# Mutating a nanobody against a Pseudomonas thermonuclease family protein

The target, a thermonuclease family protein from Pseudomonas: MTLKRSLTILLLCTSFGGPLIAWSADNFRGVTVAVLDGDTVEVLTDQHEQRRIRLAGIDAPEKSQAYGQRSKQNLASMVAGKLVDVVDHGRDQYGRTVGSLSVGGLDVNAEQVKAGYAWAYTRYNRDSKLAALEENARRRHVGLWRDSKPIAPWEYRHSK

The starting nanobody, numbered sequentially like the target: EVQLQASGGGLVQAGGSLRLSCAASGSIFFIFLMAWYRQSPGKERELVAKSLVGLISYADSVKGRFTISNDAAKNTVDLQMNSLKPEDTAVYYCNAYTNSNIFNPSLTQEVWGQGTQVTVSS

Predicted structure:
Amino acid sequence: MTLKRSLTILLLCTSFGGPLIAWSADNFRGVTVAVLDGDTVEVLTDQHEQRRIRLAGIDAPEKSQAYGQRSKQNLASMVAGKLVDVVDHGRDQYGRTVGSLSVGGLDVNAEQVKAGYAWAYTRYNRDSKLAALEENARRRHVGLWRDSKPIAPWEYRHSK
Amino acid sequence: EVQLQASGGGLVQAGGSLRLSCAASGSIFFIFLMAWYRQSPGKERELVAKSLVGLISYADSVKGRFTISNDAAKNTVDLQMNSLKPEDTAVYYCNAYTNSNIFNPSLTQEVWGQGTQVTVSS
């Protein structure tokens, strides 16, 4: 009956003086215990910590947006209930871990873009692989690119 | 809704073996973690072995002697305990993390079974 104690060791890291200093990423693994939408999951780590993970470098349709349910379902088909490896790129303003997910070597972030269920989010991301995958998905008219006028999630959020 | 039933305990001489079994029943959609803990009189409960979707780990005190394994057809997780020592005497508990709806993180639940006594005589 003794509950697991979560021992959070604060790294002796000063607040970053500016946006130029990146937090060093630590990889971890766990199991995907929930899929919240097309770019957000929760992972139960091997240390019994639940971590909310925002998939780095991509932006999926919102839950209420066209293709939002399909994007969520496609992510779930790859990761739900499976052991995942996470590259931790730091936290966003909501406290989520921004990360790259893989399952058995499969790059989940890239597969969402390749299948047409997320945009490559290039404003903050220099990953030319994701941009090329999006362009290819657009040419193949797969997933959300079947819509002649898809609305980007960041534009959808602003219209609210 | 998920219930865990631990069994297989008993009295055994030092050097002997026992096999514990933990059976899960009820409405189960996902089981992510199954683990064995033990508690000796006067001590805190300690992790013995765990399986996180097949990623297996053991307490140092049991490595090489204990083996955790699954039987998905029977919804069981077993603990094979070999080369038993008097210090392995404890009540052994099984534990699981489950979720009945992968799209709802608030439904992740921790479940504990009843203990099963293991006594190792010298």

Every structure and outcome here comes from a computer prediction, not a laboratory measurement.

## Leu52 to His

What happens when the nanobody's Leu52, in CDR2, becomes His? Predicted binding is reduced. Leucine rests against the target's Gly30, Val31 and Asp46, whereas the variant cannot be placed reliably. A polar ring may suit this partly nonpolar patch poorly.

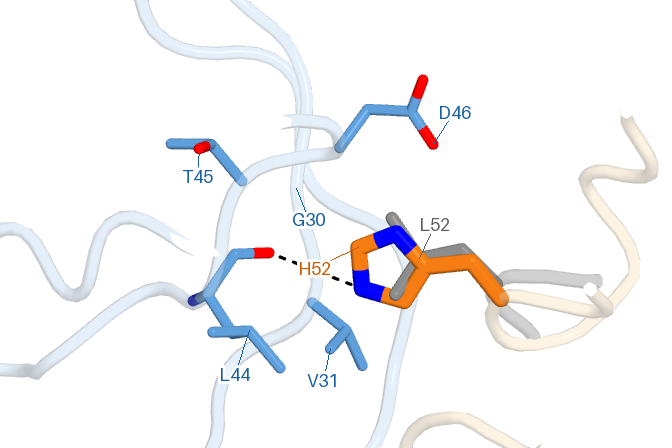
Leu52 to His, with the old side chain gray, the new one orange, and target residues including Gly30, Val31 and Asp46 blue. In every panel, a dashed line is a polar contact in that particular model; the discussion ignores those that don't recur across predictions.

## Leu52 to Gly

And with Gly instead? This mutation is predicted to be harmful. Glycine only grazes the target's Val31, and the binder's Val53 loses its contact there, suggesting that the loop needs some bulk at 52.

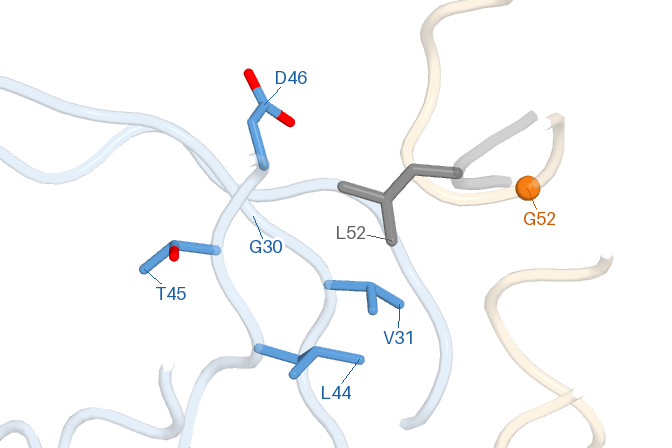
Leu52 to Gly, near the target's Gly30, Val31 and Asp46.

## Leu33 to Arg and Pro105 to Lys

How do Arg33 in CDR1 and Lys105 in CDR3 fare together? They are expected to reduce affinity sharply. Leu33 touched the target's His48, and Pro105 lay against its Ala34, Leu36 and Glu42; now no convincing bound arrangement emerges. Long, charged side chains may disrupt that packing, though either mutation could be responsible.

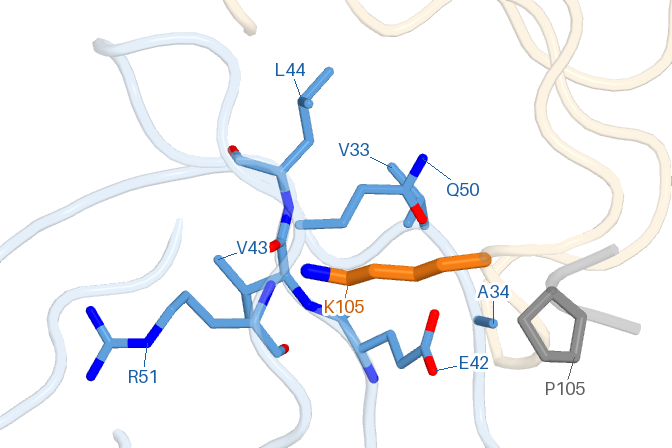
Pro105 to Lys, overlaid on the earlier pose near the target's Ala34 and Glu42.

## Phe30 to Arg and Leu107 to Ala

What about Arg30 in CDR1 with Ala107 in CDR3? The pair is predicted to be advantageous and enters the working design. Phe30 touched the target's Gly81, but Arg30 makes no lasting contact here, nor does either residue at 107. The binder's Leu52 newly reaches the target's Leu83. These contacts don't clearly explain the gain, and neither mutation can be credited alone.

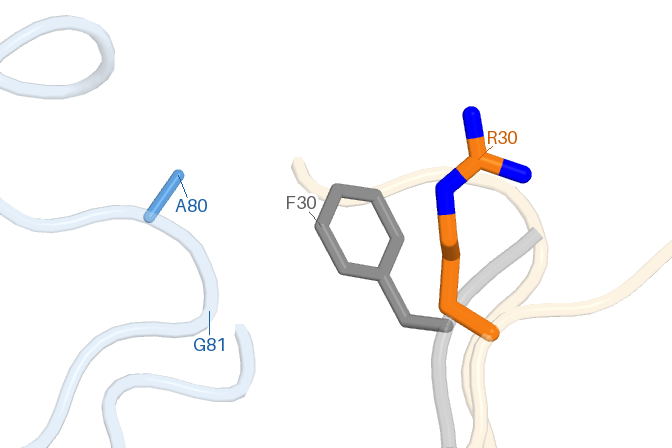
Phe30 to Arg, beside the target's Ala80 and Gly81.

## Leu52 to Met

How does Met do at position 52? Predicted binding is improved, and the mutation is kept. In the working design, leucine touched the target's Val31 and Leu83; methionine adds Gly30 and Asp46. Its flexible, nonpolar chain may spread more easily across this surface.

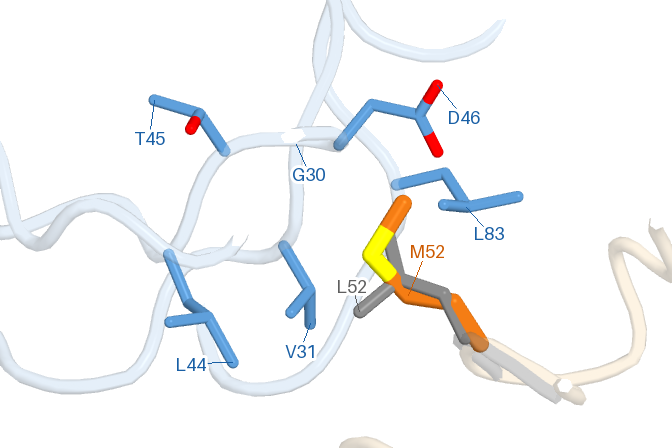
Leu52 to Met, among the target's Gly30, Val31, Asp46 and Leu83.

## Thr108 to Val

What follows when Thr108 in CDR3 becomes Val? The change is expected to enhance affinity, so it joins the working design. Valine keeps threonine's contact with the target's Val33 and also meets Gln50. Trading a hydroxyl for a methyl preserves the shape while probably suiting the nonpolar Val33 better.

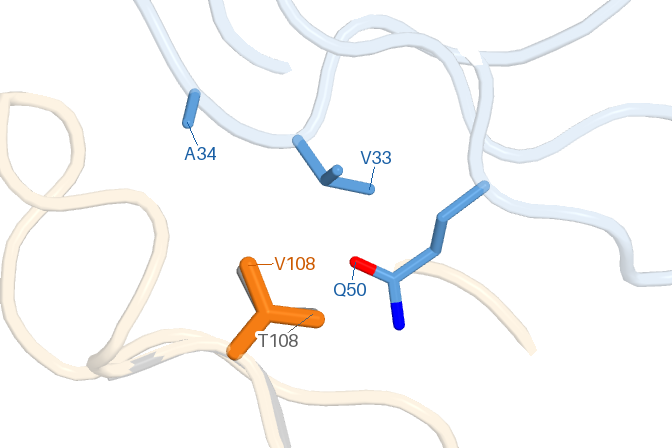
Thr108 to Val, with the target's Val33, Ala34 and Gln50.

## Phe103 to Lys

Can Lys stand in for Phe103 in CDR3? It is predicted to be severely damaging. The ring lay against the target's Val35 and its helix residues Lys72 and Ala76, while lysine finds no stable partner. The binder's Phe32 also loses the target's Gly81, and its Asn99 and Ile102 lose the target's Val33. The ring seems to anchor the loop, and a positive charge near Lys72 may add repulsion.

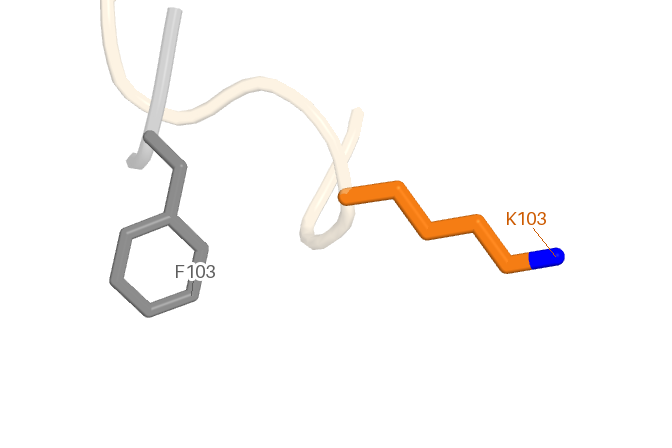
Phe103 to Lys, with the old binder overlaid on the new pose and no target residue near enough to draw.

## Met52 to Glu

What does Glu do at 52? Predicted binding is greatly reduced. Of methionine's target partners, Gly30, Val31 and Leu83, only Val31 remains, and the binder's Lys50 loses a hydrogen bond to the target's His48. A negative charge is probably costly on a nonpolar patch so near the target's Asp46.

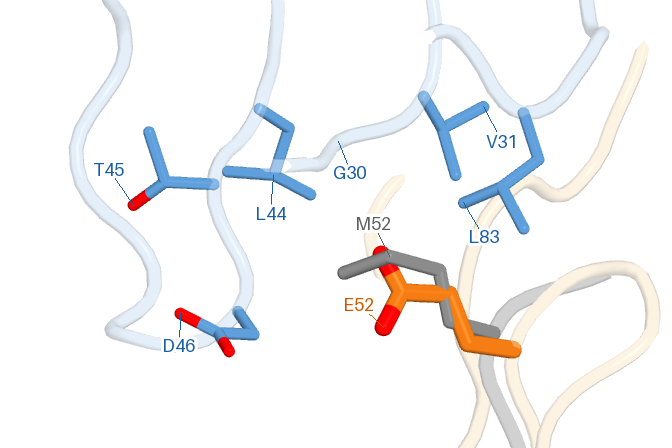
Met52 to Glu, near the target's Val31, Asp46 and Leu83.

## Leu33 to Met

Does Met in place of Leu33 matter? It is predicted to be tolerated, with no real gain, so leucine stays. Leucine touches the target's Leu44 and His48, and methionine only His48. A similarly sized nonpolar side chain apparently suffices.

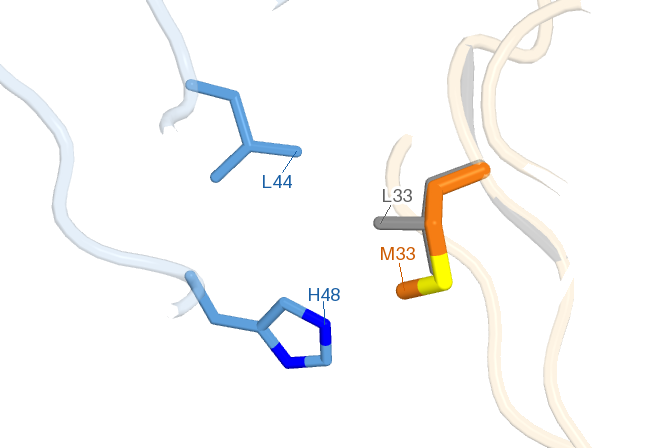
Leu33 to Met, beside the target's Leu44 and His48.

## Ile102 to Thr

What if Ile102 in CDR3 becomes Thr? This is expected to reduce affinity. Isoleucine nestles against the target's Val33, Ala34 and Ala80 and forms a backbone-to-backbone hydrogen bond with Val35. Threonine holds none of these, and the binder's Phe32, Asn99 and Phe103 lose contacts too. The larger, greasier side chain probably keeps the backbone positioned for that bond.

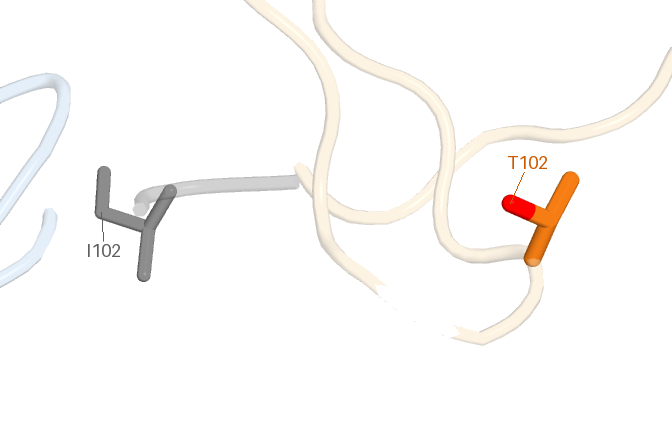
Ile102 to Thr, with the old binder overlaid on the new pose and no target residue in drawing range.

## Met52 to Leu

What does returning to Leu52 do? Predicted binding is essentially unchanged, and methionine remains. Leucine keeps the target's Val31 and trades Gly30 and Leu83 for Asp46, while the binder's Val53 picks up Leu83. That may compensate, and methionine's earlier advantage does not reappear in this background.

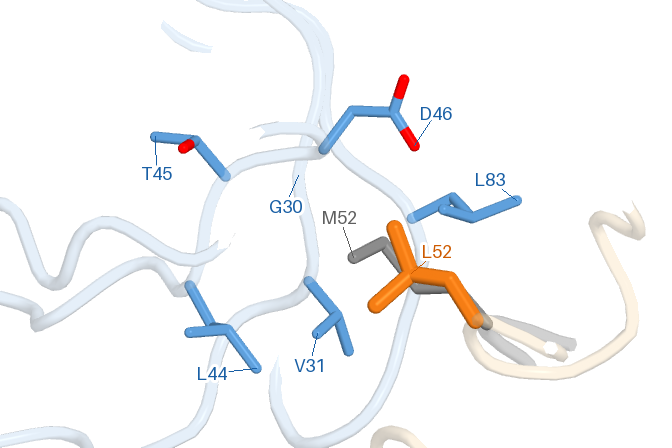
Met52 to Leu, with the target's Gly30, Val31, Asp46 and Leu83.

## Phe103 to Tyr and Pro105 to Leu

How does CDR3 take Tyr103 together with Leu105? The combination is predicted to be harmful. Tyrosine retains the target's Lys72 and Ala76 but loses Val35; leucine retains Glu42 but loses Ala34 and Leu36. The added hydroxyl or the loss of proline's rigidity could shift the loop, and this variant cannot separate them.

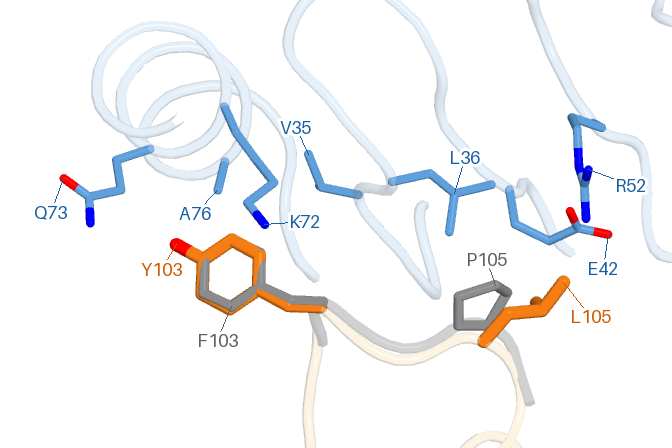
Phe103 to Tyr and Pro105 to Leu, near the target's Val35, Leu36, Glu42, Lys72 and Ala76.

## Leu55 to Pro

What comes of changing Leu55 in CDR2 to Pro? Predicted binding falls steeply. Proline still touches the target's Leu83, as leucine did, but the binder's Met52 no longer does. That small change hardly explains the drop; proline's constrained backbone may distort the loop.

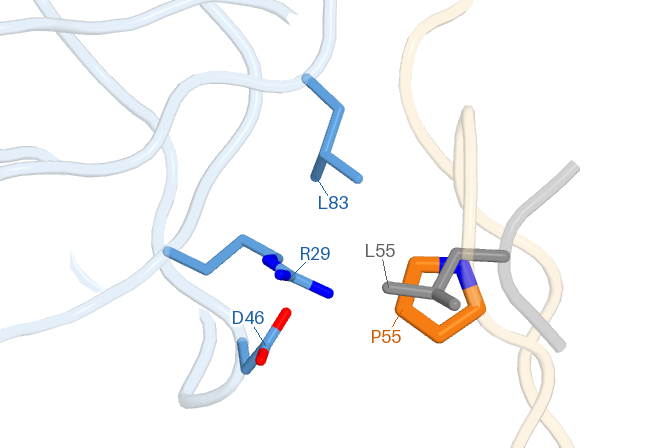
Leu55 to Pro, near the target's Arg29, Asp46 and Leu83.

## Val53 to Leu

How does Leu compare with Val53 in CDR2? It is predicted to be harmless but no better, so valine stays. Leucine keeps the target's Val31 and extends to Lys82 and Leu83. There seems to be room here, but extra contacts need not improve a design.

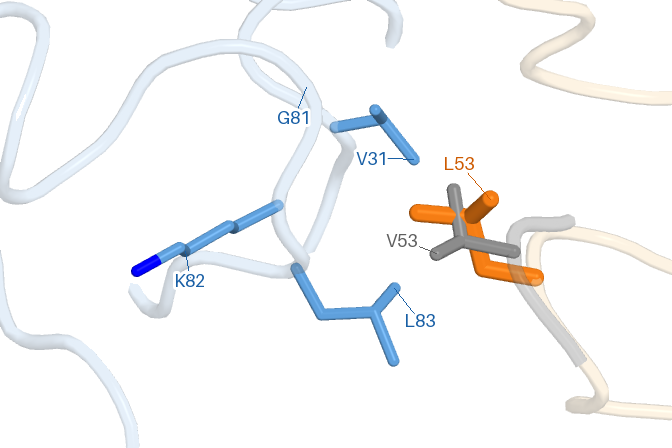
Val53 to Leu, with the target's Val31, Lys82 and Leu83.

## Arg30 to Leu

What about Leu in place of Arg30? Predicted binding is about the same, and arginine is retained. In the working design, arginine now hydrogen-bonds to the backbone of the target's Ala80 and touches Gly81. Leucine merely brushes Gly81, and the binder's Val108 loses the target's Gln50. These contacts appear dispensable.

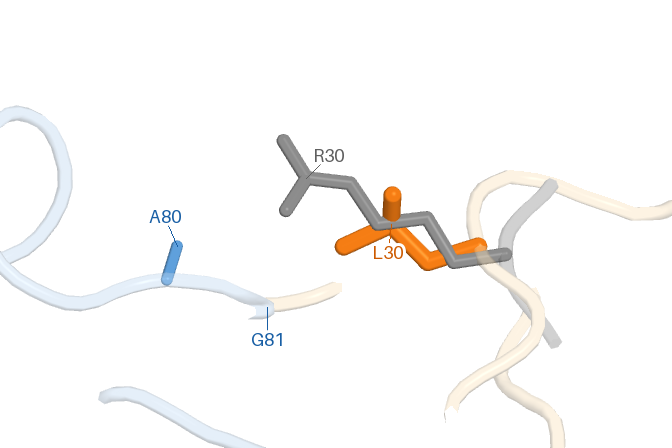
Arg30 to Leu, beside the target's Ala80 and Gly81.

## What this target wants

The best design carries Arg30, Met52, Ala107 and Val108, and its predicted binding is far better than the start's, with a confidently modelled interface.

Its sequence: EVQLQASGGGLVQAGGSLRLSCAASGSIFRIFLMAWYRQSPGKERELVAKSMVGLISYADSVKGRFTISNDAAKNTVDLQMNSLKPEDTAVYYCNAYTNSNIFNPSAVQEVWGQGTQVTVSS

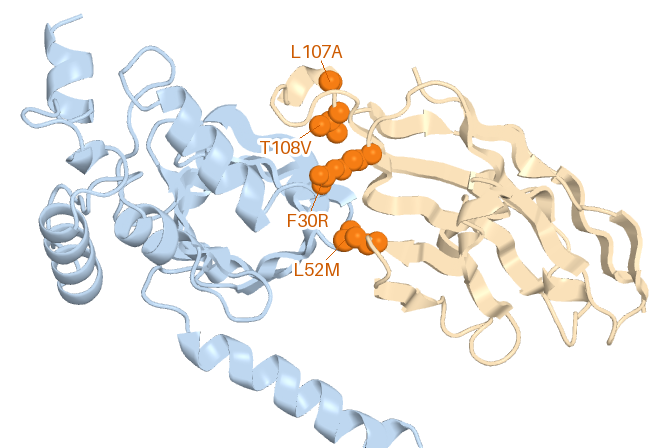
The final complex, with the target pale blue, the binder pale orange, and side chains that differ from the start as orange spheres.

The predictions favor nonpolar packing along the target's strand from Gly30 to Leu36. In CDR3, that means Ile102 with its backbone bond to the target's Val35, an aromatic Phe103 bridging to the helix, and Val108 against the target's Val33. Pro105 looks worth keeping, though it was never mutated alone.

In CDR2, they favor Met or Leu at 52, over the target's Val31, and Leu at 55. The binder's Phe32, Lys50 and Asn99 also contribute contacts, Lys50 through a salt bridge to the target's Asp46, but went untested. There is latitude for Arg or Leu at 30, Leu or Met at 33, and Val or Leu at 53.

The predictions argue against polar or charged side chains at binder positions 52, 102 and 103, glycine at 52, proline at 55, and Arg33 paired with Lys105.